# Mutating an antibody Fv against an acyl carrier protein

The serine of the Asp-Ser-Leu motif, where acyl carrier proteins typically bear their phosphopantetheine arm, marked one end of the site studied here. The target was an actinomycete acyl carrier protein, possibly a single domain of it, and the site combined largely hydrophobic helical surface with several acidic residues. All structures and binding effects below were computed, and none should be taken as an experimental finding.

Target sequence: MPVADRLHSVFVTALELVPDDDVEHLQHRDHPRWDSLGHLALVVAIEDEFEVELTSDQLIGISSFAAALSTLRELGVRD

Starting Fv: VH: QVQLVQSGAELKKPGSSVKVSCKASGYTFSNFPVNWVKQAPGQGLEWIGRINAKNGETHYNQDFKDKATLTVDKSTNTAYMELSSLRSEDTAVYYCARDYRRSPGDWGQGTLVTVSS VL: DIQMTQSPSTLSASVGDRVTITCKASENIMAFLSWYQQKPGKAPKLLIYGAIVLVTGVPSRFSGSGSGTDFTLTISSLQPDDFATYYCGQFFSPPTTFGQGTKVEVK

Folding the sequences together gives this model.
């Protein structure tokens, strides 16, 4: 399964998103479910799904779906 | 239920080494990092390091990088910590702890290591 | 390293009291903070993760609040089982660091 599809599922589940939420345009702190606690839930879910450990700079930098996907690619996560 | 059972107390001489074991059960061992934490008598908690139970990758507190060596044996679901060149200030209770939501969550019962002449 | 500072270091209280313990991080750690309870001769027990999320089986009289640098553990009505030492710990950035502890003892 493509990394982007797996990551999309992680966002939906961890942030408790509904079908109307546009995952690819979510921003940290702009969506009510993506607050500080939501961010922790998302990070834990990403680390679990992709078997990676994120640094603090990477945690801060994951402010959108695109940023998360880019971070995973930099960590060597492949389709 | 998650359980971490540590090896028994150790009485060691200065300059020797000790290897503490932490046997895990009740969960898939390789899926969760194991932390090691020091608590000197009457003191607080000091993180030693963490080991990825799948691939053996380690992150050490810099204060312990020349003191502690963390390993895992996936075939026995056991994490190990070896302390080298023991000194009196290494006297402490040592805990292993499995990650829970990115933090040390499920803790072993502790292993007292006493370093005495 | 991110330093965690708890206050007070020692707190004398009676059964039924509302107890408040604070923890300050030297840097923004978002919600990446946990609270632990430790009784003499026992391992620490995780009470709260994510600053506010109560671990299953922990009594509802425990609650956490805060985000960023300032965090609070509250015990709404202290019970005999709650006399213990409490630690905060951050897991935002290695090394994981703990506060120095707050001993809650009988008045």
């Amino acid at each position: 399964m493509p990394v982007a599809d797996r990551l999309h599922s992680v966002f939906v589940t961890a942030l408790e998103l509904v079908p109307d939420d546009d995952v690819e345009h979510l921003q940290h702190r702009d969506h009510p479910r993506w607050d500080s606690l939501g961010h922790l839930a998302l990070v834990v879910a990403i680390e679990d799904e992709f078997e990676v450990e994120l640094t603090s700079d990477q945690l801060i930098g994951i402010s959108s779906f695109a940023a998360a996907l880019s971070t995973l690619r930099e960590l060597g996560v492949r389709d | 239920q998650v359980q971490l059972v540590q090896s028994g107390a150790e009485l060691k001489k200065p300059g020797s080494s000790v290897k503490v074991s932490c046997k895990a059960s009740g969960y898939t061992f390789s899926n969760f990092p194991v932390n090691w934490v020091k608590q000197a008598p009457g003191q607080g908690l000091e993180w030693i390091g963490r080991i990825n139970a799948k691939n053996g990758e380690t992150h050490y507190n810099q204060d312990f990088k020349d003191k502690a060596t963390l390993t895992v044996d996936k075939s026995t679901n056991t994490a190990y910590m070896e302390l080298s060149s023991l000194r009196s200030e290494d006297t402490a209770v040592y805990y292993c702890a499995r990650d829970y939501r990115r933090s040390p969550g499920d803790w072993g019962q502790g292993t007292l290591v006493t370093v005495s002449s | 390293d991110i330093q965690m500072t708890q206050s007070p270091s020692t707190l004398s209280a009676s059964v039924g009291d509302r107890v408040t313990i604070t923890c300050k991080a030297s840097e923004n750690i978002m919600a990446f903070l946990s609270w632990y309870q430790q009784k003499p001769g026992k391992a620490p027990k995780l009470l709260i993760y994510g600053a506010i999320v109560l671990v299953t089986g922990v009594p509802s009289r425990f609650s956490g609040s805060g985000s960023g640098t300032d965090f609070t553990l509250t015990i709404s009505s202290l019970q005999p089982d709650d006399f213990a030492t409490y630690y905060c710990g951050q897991f935002f950035s290695p090394p994981t660091t703990f506060g120095q502890g707050t001993k809650v003892e009988v008045k």

The prefixes H: and L: denote the antibody's heavy and light chains, each numbered sequentially, and unprefixed residues belong to the target. Every candidate was made from and compared with the incumbent, the best design up to that point. The first incumbent was the starting Fv, which could not be placed confidently on the target.

## L:G50S + L:I52L + L:F91V

The candidate L:G50S + L:I52L + L:F91V showed a loss of predicted affinity. It added a hydroxyl and reshaped an aliphatic side chain in CDR-L2, and removed an aromatic ring from CDR-L3. Neither design had a reliable pose, so contacts could not explain the loss. The starting Fv was kept.

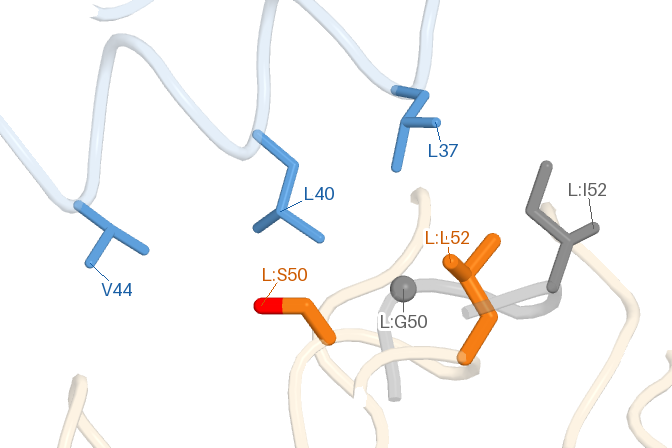
L:G50S and L:I52L near Leu37, Leu40 and Val44, with old side chains gray, new ones orange and target residues blue. Here and below, any dashes link polar atoms that lie close in one sampled model; the description keeps to bonds found in a majority of the models.

## L:V53W + L:F92M

Carrying L:V53W + L:F92M, the binder was predicted to attach less firmly. A bulky indole replaced a small branched side chain in CDR-L2, and a flexible thioether replaced a ring in CDR-L3. The binding mode remained unresolved, and both mutations were dropped.

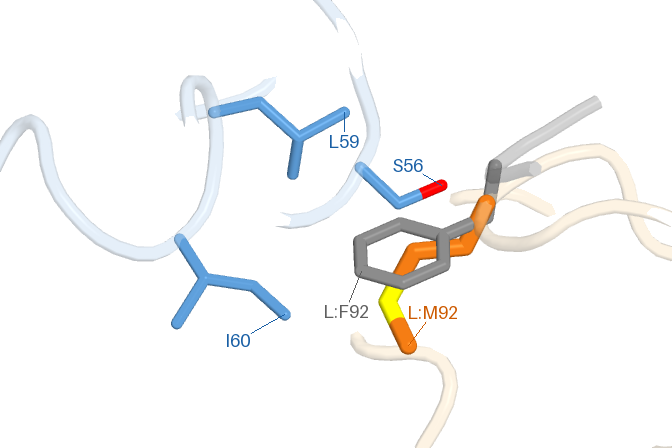
L:F92M near Ser56, Leu59 and Ile60.

## L:P94L

The L:P94L candidate's modelled grip was tighter than before. The new leucine in CDR-L3 made no consistent contact with the target, so the benefit may have been indirect: proline restricts the backbone, and replacing it could have let the loop settle differently. This candidate became the incumbent.

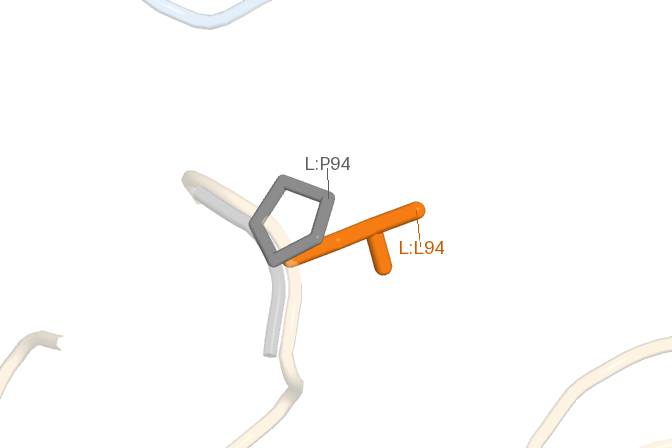
L:P94L, with no target residue close enough to be drawn.

## H:N52R + L:A31V

With H:N52R + L:A31V came a large gain in predicted affinity. In CDR-H2, an asparagine without steady contact gave way to an arginine that formed a salt bridge with Glu53. In CDR-L1, alanine had rested against Ser36, whereas the larger valine also reached Leu37 and Leu40. Elsewhere, H:Arg101 gained packing against Val44, and L:Tyr49 against Leu40.

Each mutation suited its surroundings, one supplying charge to an acidic loop and the other nonpolar bulk to a helix, although their contributions could not be separated. Both were carried forward.

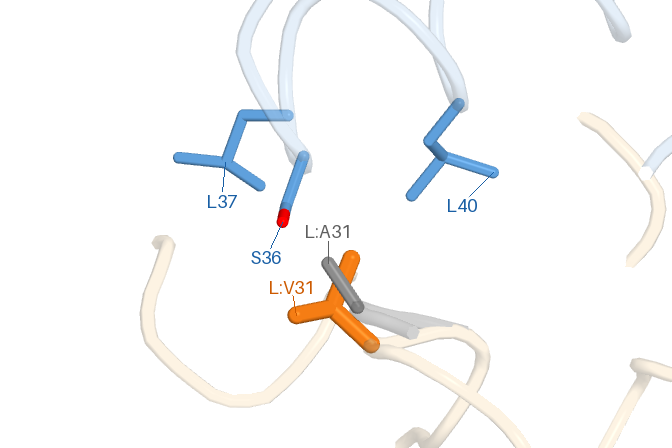
L:A31V beside Ser36, Leu37 and Leu40.

## L:M30I + L:Y49F + L:F92H

Bearing L:M30I + L:Y49F + L:F92H, the binder was expected to attach far less firmly. In the incumbent, L:Met30 lay against His39, the framework residue L:Tyr49 against Leu40, and L:Phe92 against Ser56, Leu59 and Ile60. With all three altered, no credible pose emerged and no single cause could be assigned. The candidate was discarded.

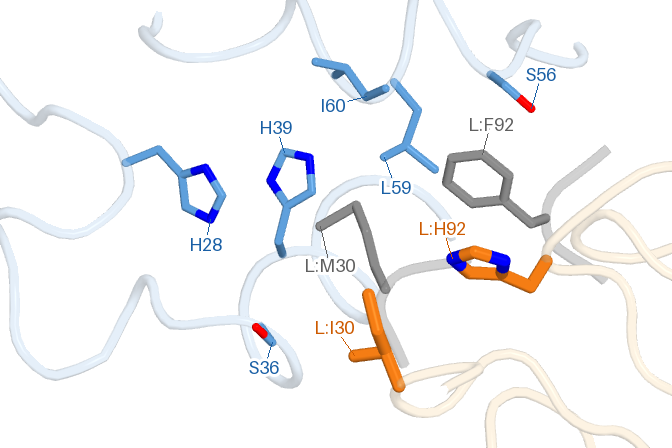
L:F92H and L:M30I near Ser36, His39, Ser56, Leu59 and Ile60.

## H:R102H + L:M30N + L:I52A

The computed grip of H:R102H + L:M30N + L:I52A was far looser than the incumbent's, and its pose was uncertain. H:Arg102 in CDR-H3 had formed a salt bridge with Glu47 and a hydrogen bond to the Leu54 backbone, a role that the shorter, mostly neutral histidine would struggle to fill. The other mutations trimmed nonpolar side chains from His39 and Leu37 and may have shared the blame. None was kept.

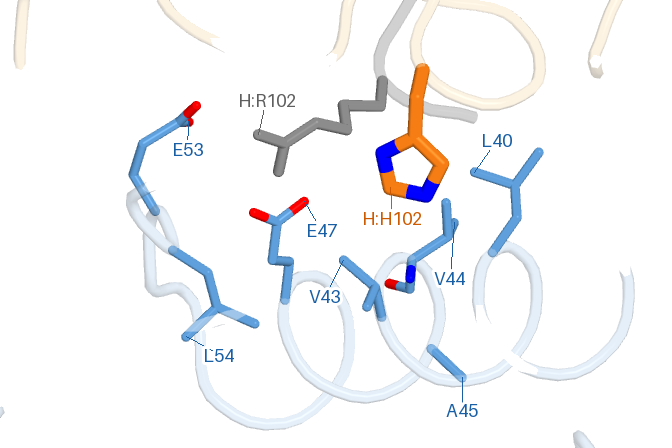
H:R102H laid onto the incumbent's pose, near Val44, Glu47, Glu53 and Leu54.

## L:G50L + L:S93G

The pair L:G50L + L:S93G brought a large loss of predicted affinity and left no dependable pose. L:Gly50 had only grazed Leu37 and Leu40, and L:Ser93 had brushed Ser56. Light contact need not mean spare room: leucine may have crowded the helix, or the new glycine may have slackened CDR-L3. The incumbent stood.

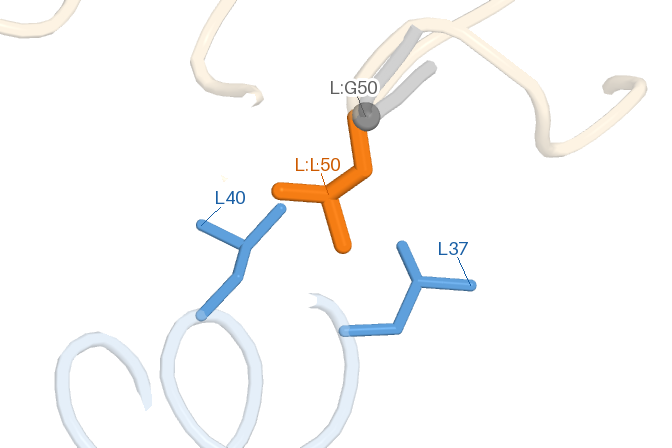
L:G50L laid onto the incumbent's pose, beside Leu37 and Leu40.

## H:H59N + H:R101Y + L:M30I

With H:H59N + H:R101Y + L:M30I, the binder was predicted to hold much less firmly. H:His59 had packed against Glu53 and H:Arg101 against Val44, but their replacements only skimmed those residues, the tyrosine also brushing Leu40. L:Ile30 met Ser36 instead of His39, while L:Val31 and L:Tyr49 lost their packing on Leu40. This general loosening probably accounted for the result, and the mutations were set aside.

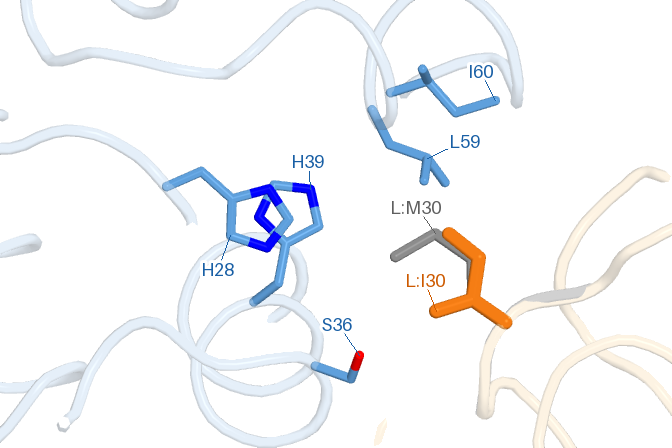
L:M30I near Ser36, His39, Leu59 and Ile60.

## L:F32H + L:F92V

The L:F32H + L:F92V candidate's predicted grip was much looser than before, with no settled binding mode. L:Phe32 in CDR-L1 had covered Leu40, Val43 and Leu59, and L:Phe92 had covered Ser56, Leu59 and Ile60. A polar imidazole and a short valine were presumably poor substitutes on this largely hydrophobic surface. Both phenylalanines stayed.

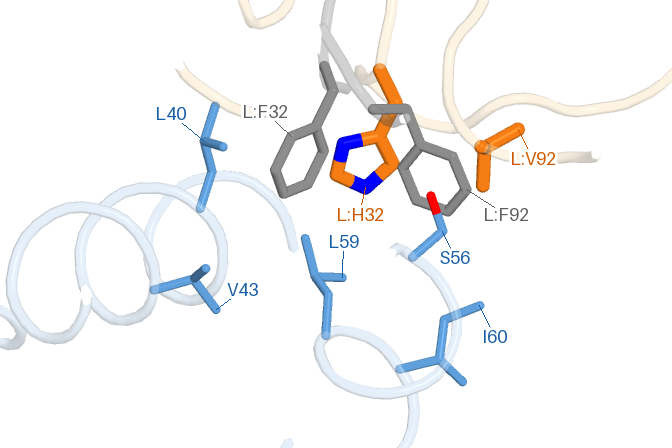
L:F32H and L:F92V near Leu40, Val43, Ser56, Leu59 and Ile60.

## H:K54Y + L:L94N

For H:K54Y + L:L94N, predicted affinity fell. Tyrosine in CDR-H2 preserved the lysine's packing against Glu51 but could not preserve its salt bridge. L:Asn94 hydrogen-bonded to Glu53, which leucine had only grazed. That bond apparently did not repay the missing charge pair and the packing lost from H:Arg101 on Val44 and from L:Val31 and L:Tyr49 on Leu40. The incumbent was retained.

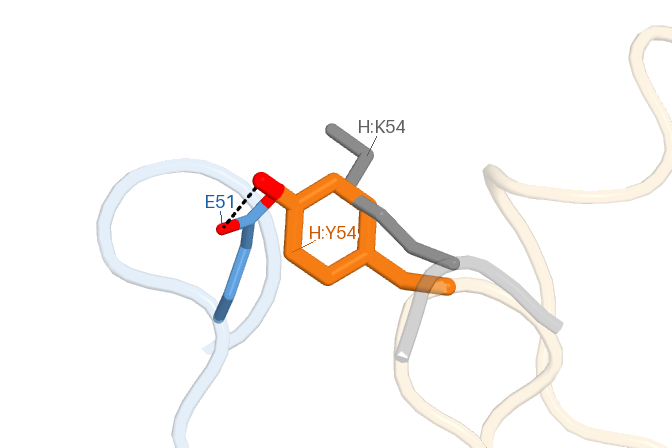
H:K54Y beside Glu51.

## H:R101K + L:F32S + L:L94F

Carrying H:R101K + L:F32S + L:L94F, the binder was modelled as attaching far less firmly. H:Lys101 kept the positive charge but scarcely reached Val44, and L:Phe94 merely brushed Glu53, as leucine had. L:Ser32 retained only a glancing contact with Leu40, giving up Val43 and Leu59. L:Tyr49 also left Leu40, and L:Phe92 left Leu59. Reduced hydrophobic coverage was the likely cost, and the candidate was dropped.

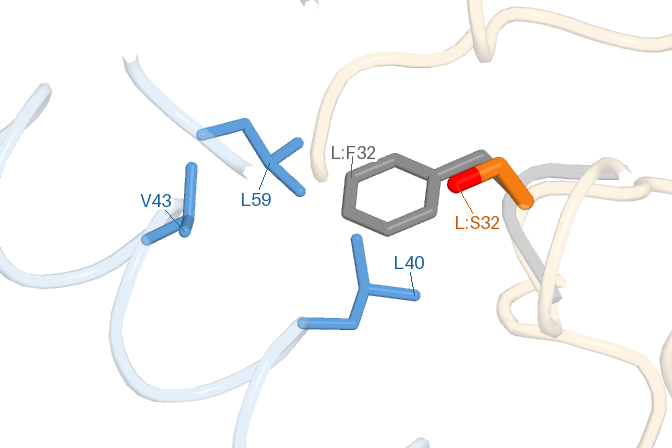
L:F32S near Leu40, Val43 and Leu59.

## H:R52H + L:G50M

The expected grip of H:R52H + L:G50M was far looser, and the complex could not be modelled with confidence. Histidine replaced the arginine that had paired with Glu53, while methionine added bulk close to Leu37 and Leu40. Every side chain tried in place of L:Gly50 had accompanied a loss, consistent with limited space, but always alongside other mutations. The incumbent remained.

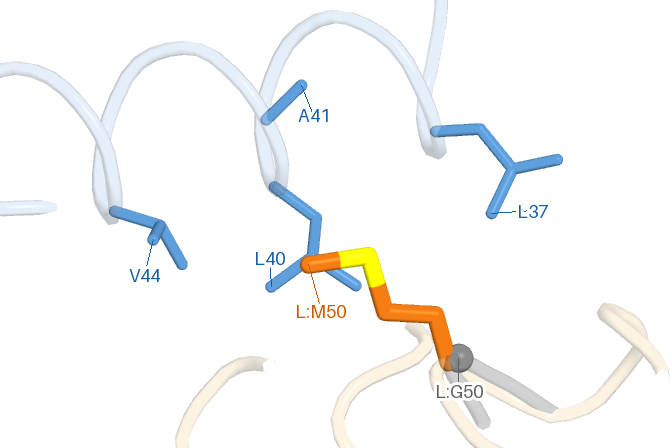
L:G50M laid onto the incumbent's pose, near Leu37, Leu40, Ala41 and Val44.

## L:F91G

The single mutation L:F91G caused a large loss of predicted affinity. The phenylalanine had packed against Leu40, whereas glycine made no lasting contact. L:Val31 and L:Tyr49 also lost Leu40, and L:Phe32 lost Val43, although H:Arg102 gained packing on Val44. The ring therefore seemed to support its neighbours as well as touch the target, and it was retained.

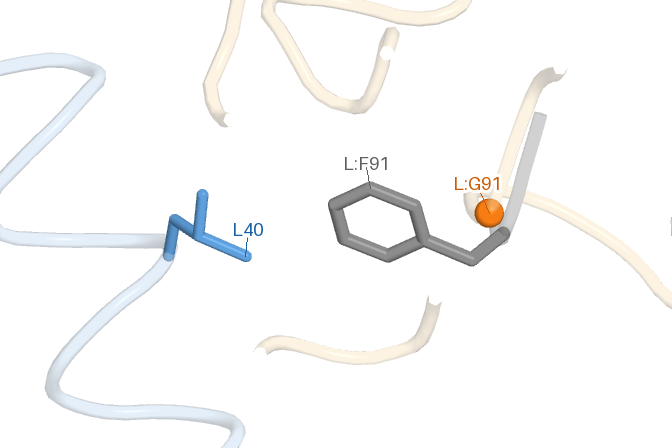
L:F91G beside Leu40.

## L:F91W + L:F92I

Bearing L:F91W + L:F92I, the binder was predicted to attach much less firmly. Tryptophan, though large and aromatic, did not maintain the Leu40 contact, suggesting that this position required a particular shape. L:Ile92 kept Ile60 and made a backbone hydrogen bond to Ser56 but no longer covered Leu59, and L:Phe32 again lost Val43. Neither mutation was adopted.

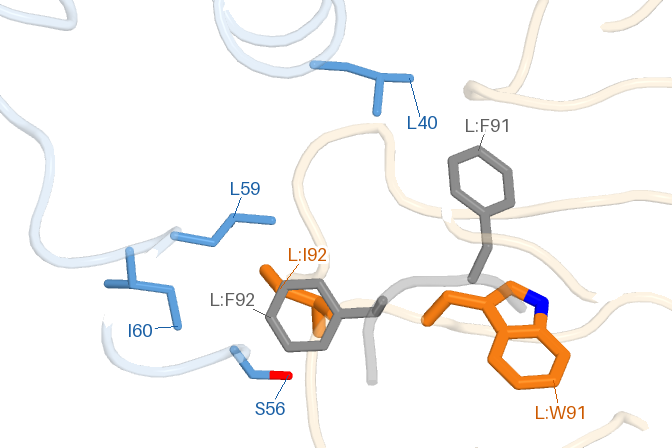
L:F92I and L:F91W near Leu40, Ser56, Leu59 and Ile60.

## H:R102I + L:F32Y

The H:R102I + L:F32Y candidate's computed grip was far looser than before, and it lacked a reliable pose. Isoleucine could supply neither the salt bridge to Glu47 nor the side-chain hydrogen bond to the Leu54 backbone. Tyrosine added a hydroxyl to the ring facing Leu40, Val43 and Leu59. Either change could have been costly, and the pair was discarded.

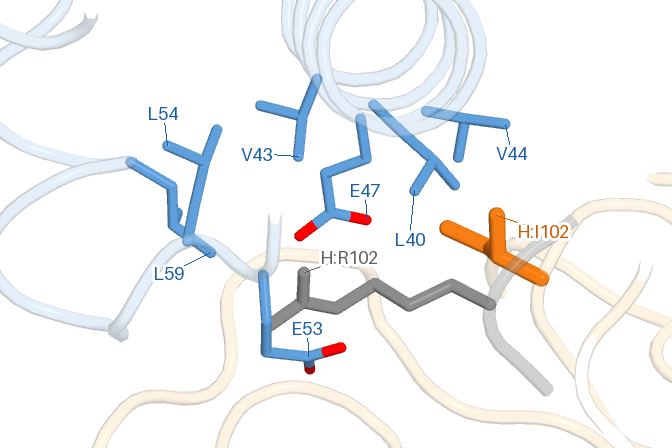
H:R102I laid onto the incumbent's pose, near Val43, Val44, Glu47 and Leu54.

## L:F32Y

On its own, L:F32Y produced a large loss of predicted affinity. Tyrosine still packed against Leu40 and Leu59 and hydrogen-bonded to His39, while H:His59 gained a hydrogen bond to Glu53. However, the ring lost Val43, and L:Val31 and L:Tyr49 lost Leu40. Accommodating the hydroxyl probably disturbed the hydrophobic packing, so phenylalanine stayed. A pose survived here, which implicated H:R102I in its disappearance from the preceding candidate.

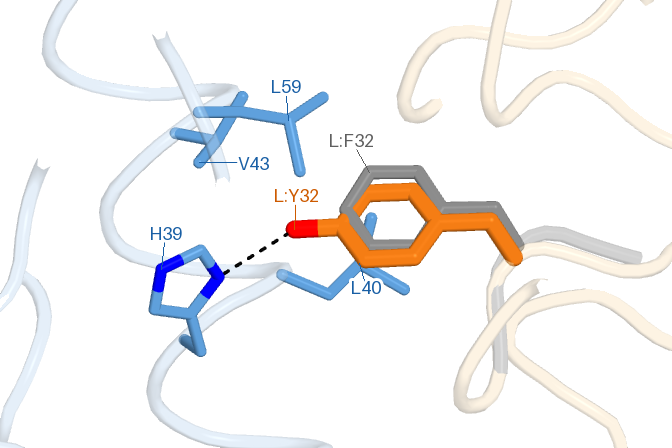
L:F32Y among His39, Leu40, Val43 and Leu59.

## H:P33K + H:E57Q + L:M30L

Carrying H:P33K + H:E57Q + L:M30L, the binder was predicted to attach more firmly. Neither original heavy-chain residue had made steady contact. Now H:Lys33 in CDR-H1 formed a salt bridge with Glu53, and H:Gln57 in CDR-H2 brushed Glu51. H:Arg52 exchanged its Glu53 salt bridge for packing against Glu51, and H:Arg102 gained Val44. In the light chain, L:Leu30 only grazed His39 and Leu59, where methionine had packed against His39, and L:Val31 lost Leu40.

Adding a positive charge and removing a negative one near the acidic loop plausibly outweighed these losses, though no mutation was tested alone. This candidate became the incumbent.

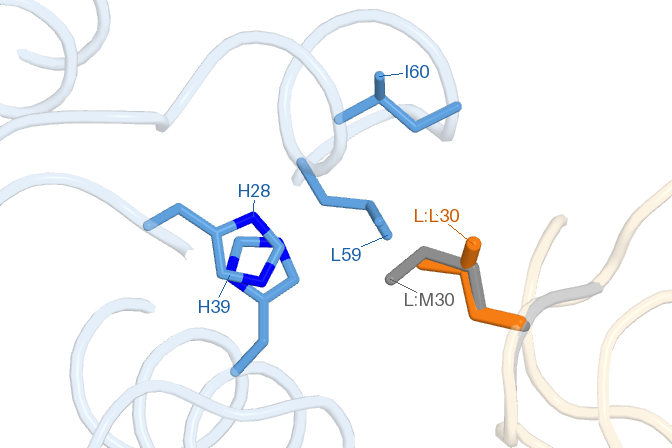
L:M30L near His28, His39, Leu59 and Ile60.

## L:F92H

The L:F92H candidate's modelled grip was far looser than the new incumbent's. Histidine still lay against Ser56 and Leu59 but lost Ile60, and a new salt bridge between H:Arg52 and Asp48 did not compensate. The smaller, more polar ring evidently suited this patch less well than phenylalanine, and the mutation was dropped.

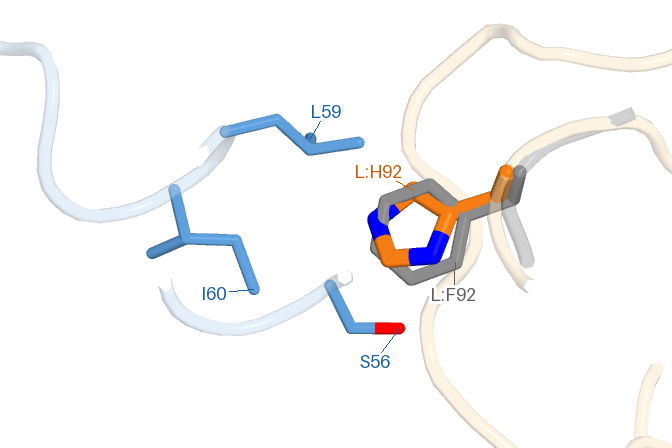
L:F92H beside Ser56, Leu59 and Ile60.

## The resulting design and its site

The best design combined H:P33K + H:N52R + H:E57Q + L:M30L + L:A31V + L:P94L. It had a confidently modelled interface and far higher predicted affinity than the starting Fv.

Final Fv: VH: QVQLVQSGAELKKPGSSVKVSCKASGYTFSNFKVNWVKQAPGQGLEWIGRIRAKNGQTHYNQDFKDKATLTVDKSTNTAYMELSSLRSEDTAVYYCARDYRRSPGDWGQGTLVTVSS VL: DIQMTQSPSTLSASVGDRVTITCKASENILVFLSWYQQKPGKAPKLLIYGAIVLVTGVPSRFSGSGSGTDFTLTISSLQPDDFATYYCGQFFSLPTTFGQGTKVEVK

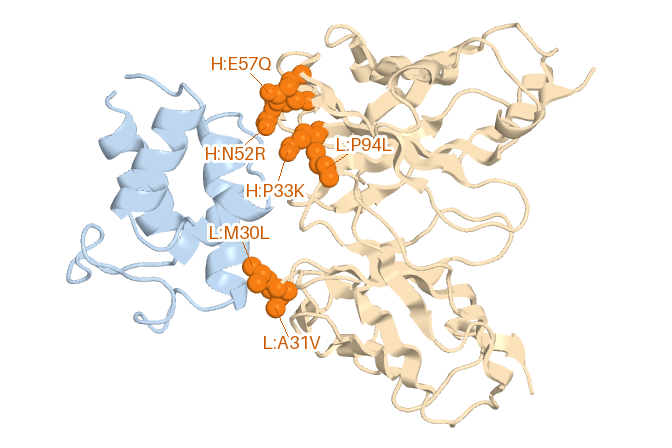
The whole final complex, with the target pale blue, the binder pale orange and side chains that differ from the start as orange spheres.

On the helices, the predictions favored closely fitted nonpolar side chains. L:Phe32 covered Leu40 and Leu59, L:Phe91 and L:Tyr49 also met Leu40, and L:Phe92 spanned Ser56, Leu59 and Ile60. Single mutations gave the clearest support for keeping the three phenylalanines. Smaller aliphatic residues completed the patch, with L:Val31 against Ser36 and L:Ile52 and L:Val53 against Leu37.

At the acidic residues, the predictions favored long, positively charged side chains. H:Lys33 and H:Arg50 paired with Glu53, flanked by H:His59 and L:Leu94. H:Lys54 paired with Glu51, assisted by packing from H:Arg52 and a hydrogen bond from H:Asn55. H:Arg102 linked Glu47 to the Leu54 backbone and joined H:Arg101 against Val44.

The predictions disfavored shrinking the phenylalanines or making them more polar, even in exchange for a new hydrogen bond. Less certainly, because those mutations came in groups, they also argued against enlarging L:Gly50 or L:Phe91 and against removing positive charge opposite the glutamates.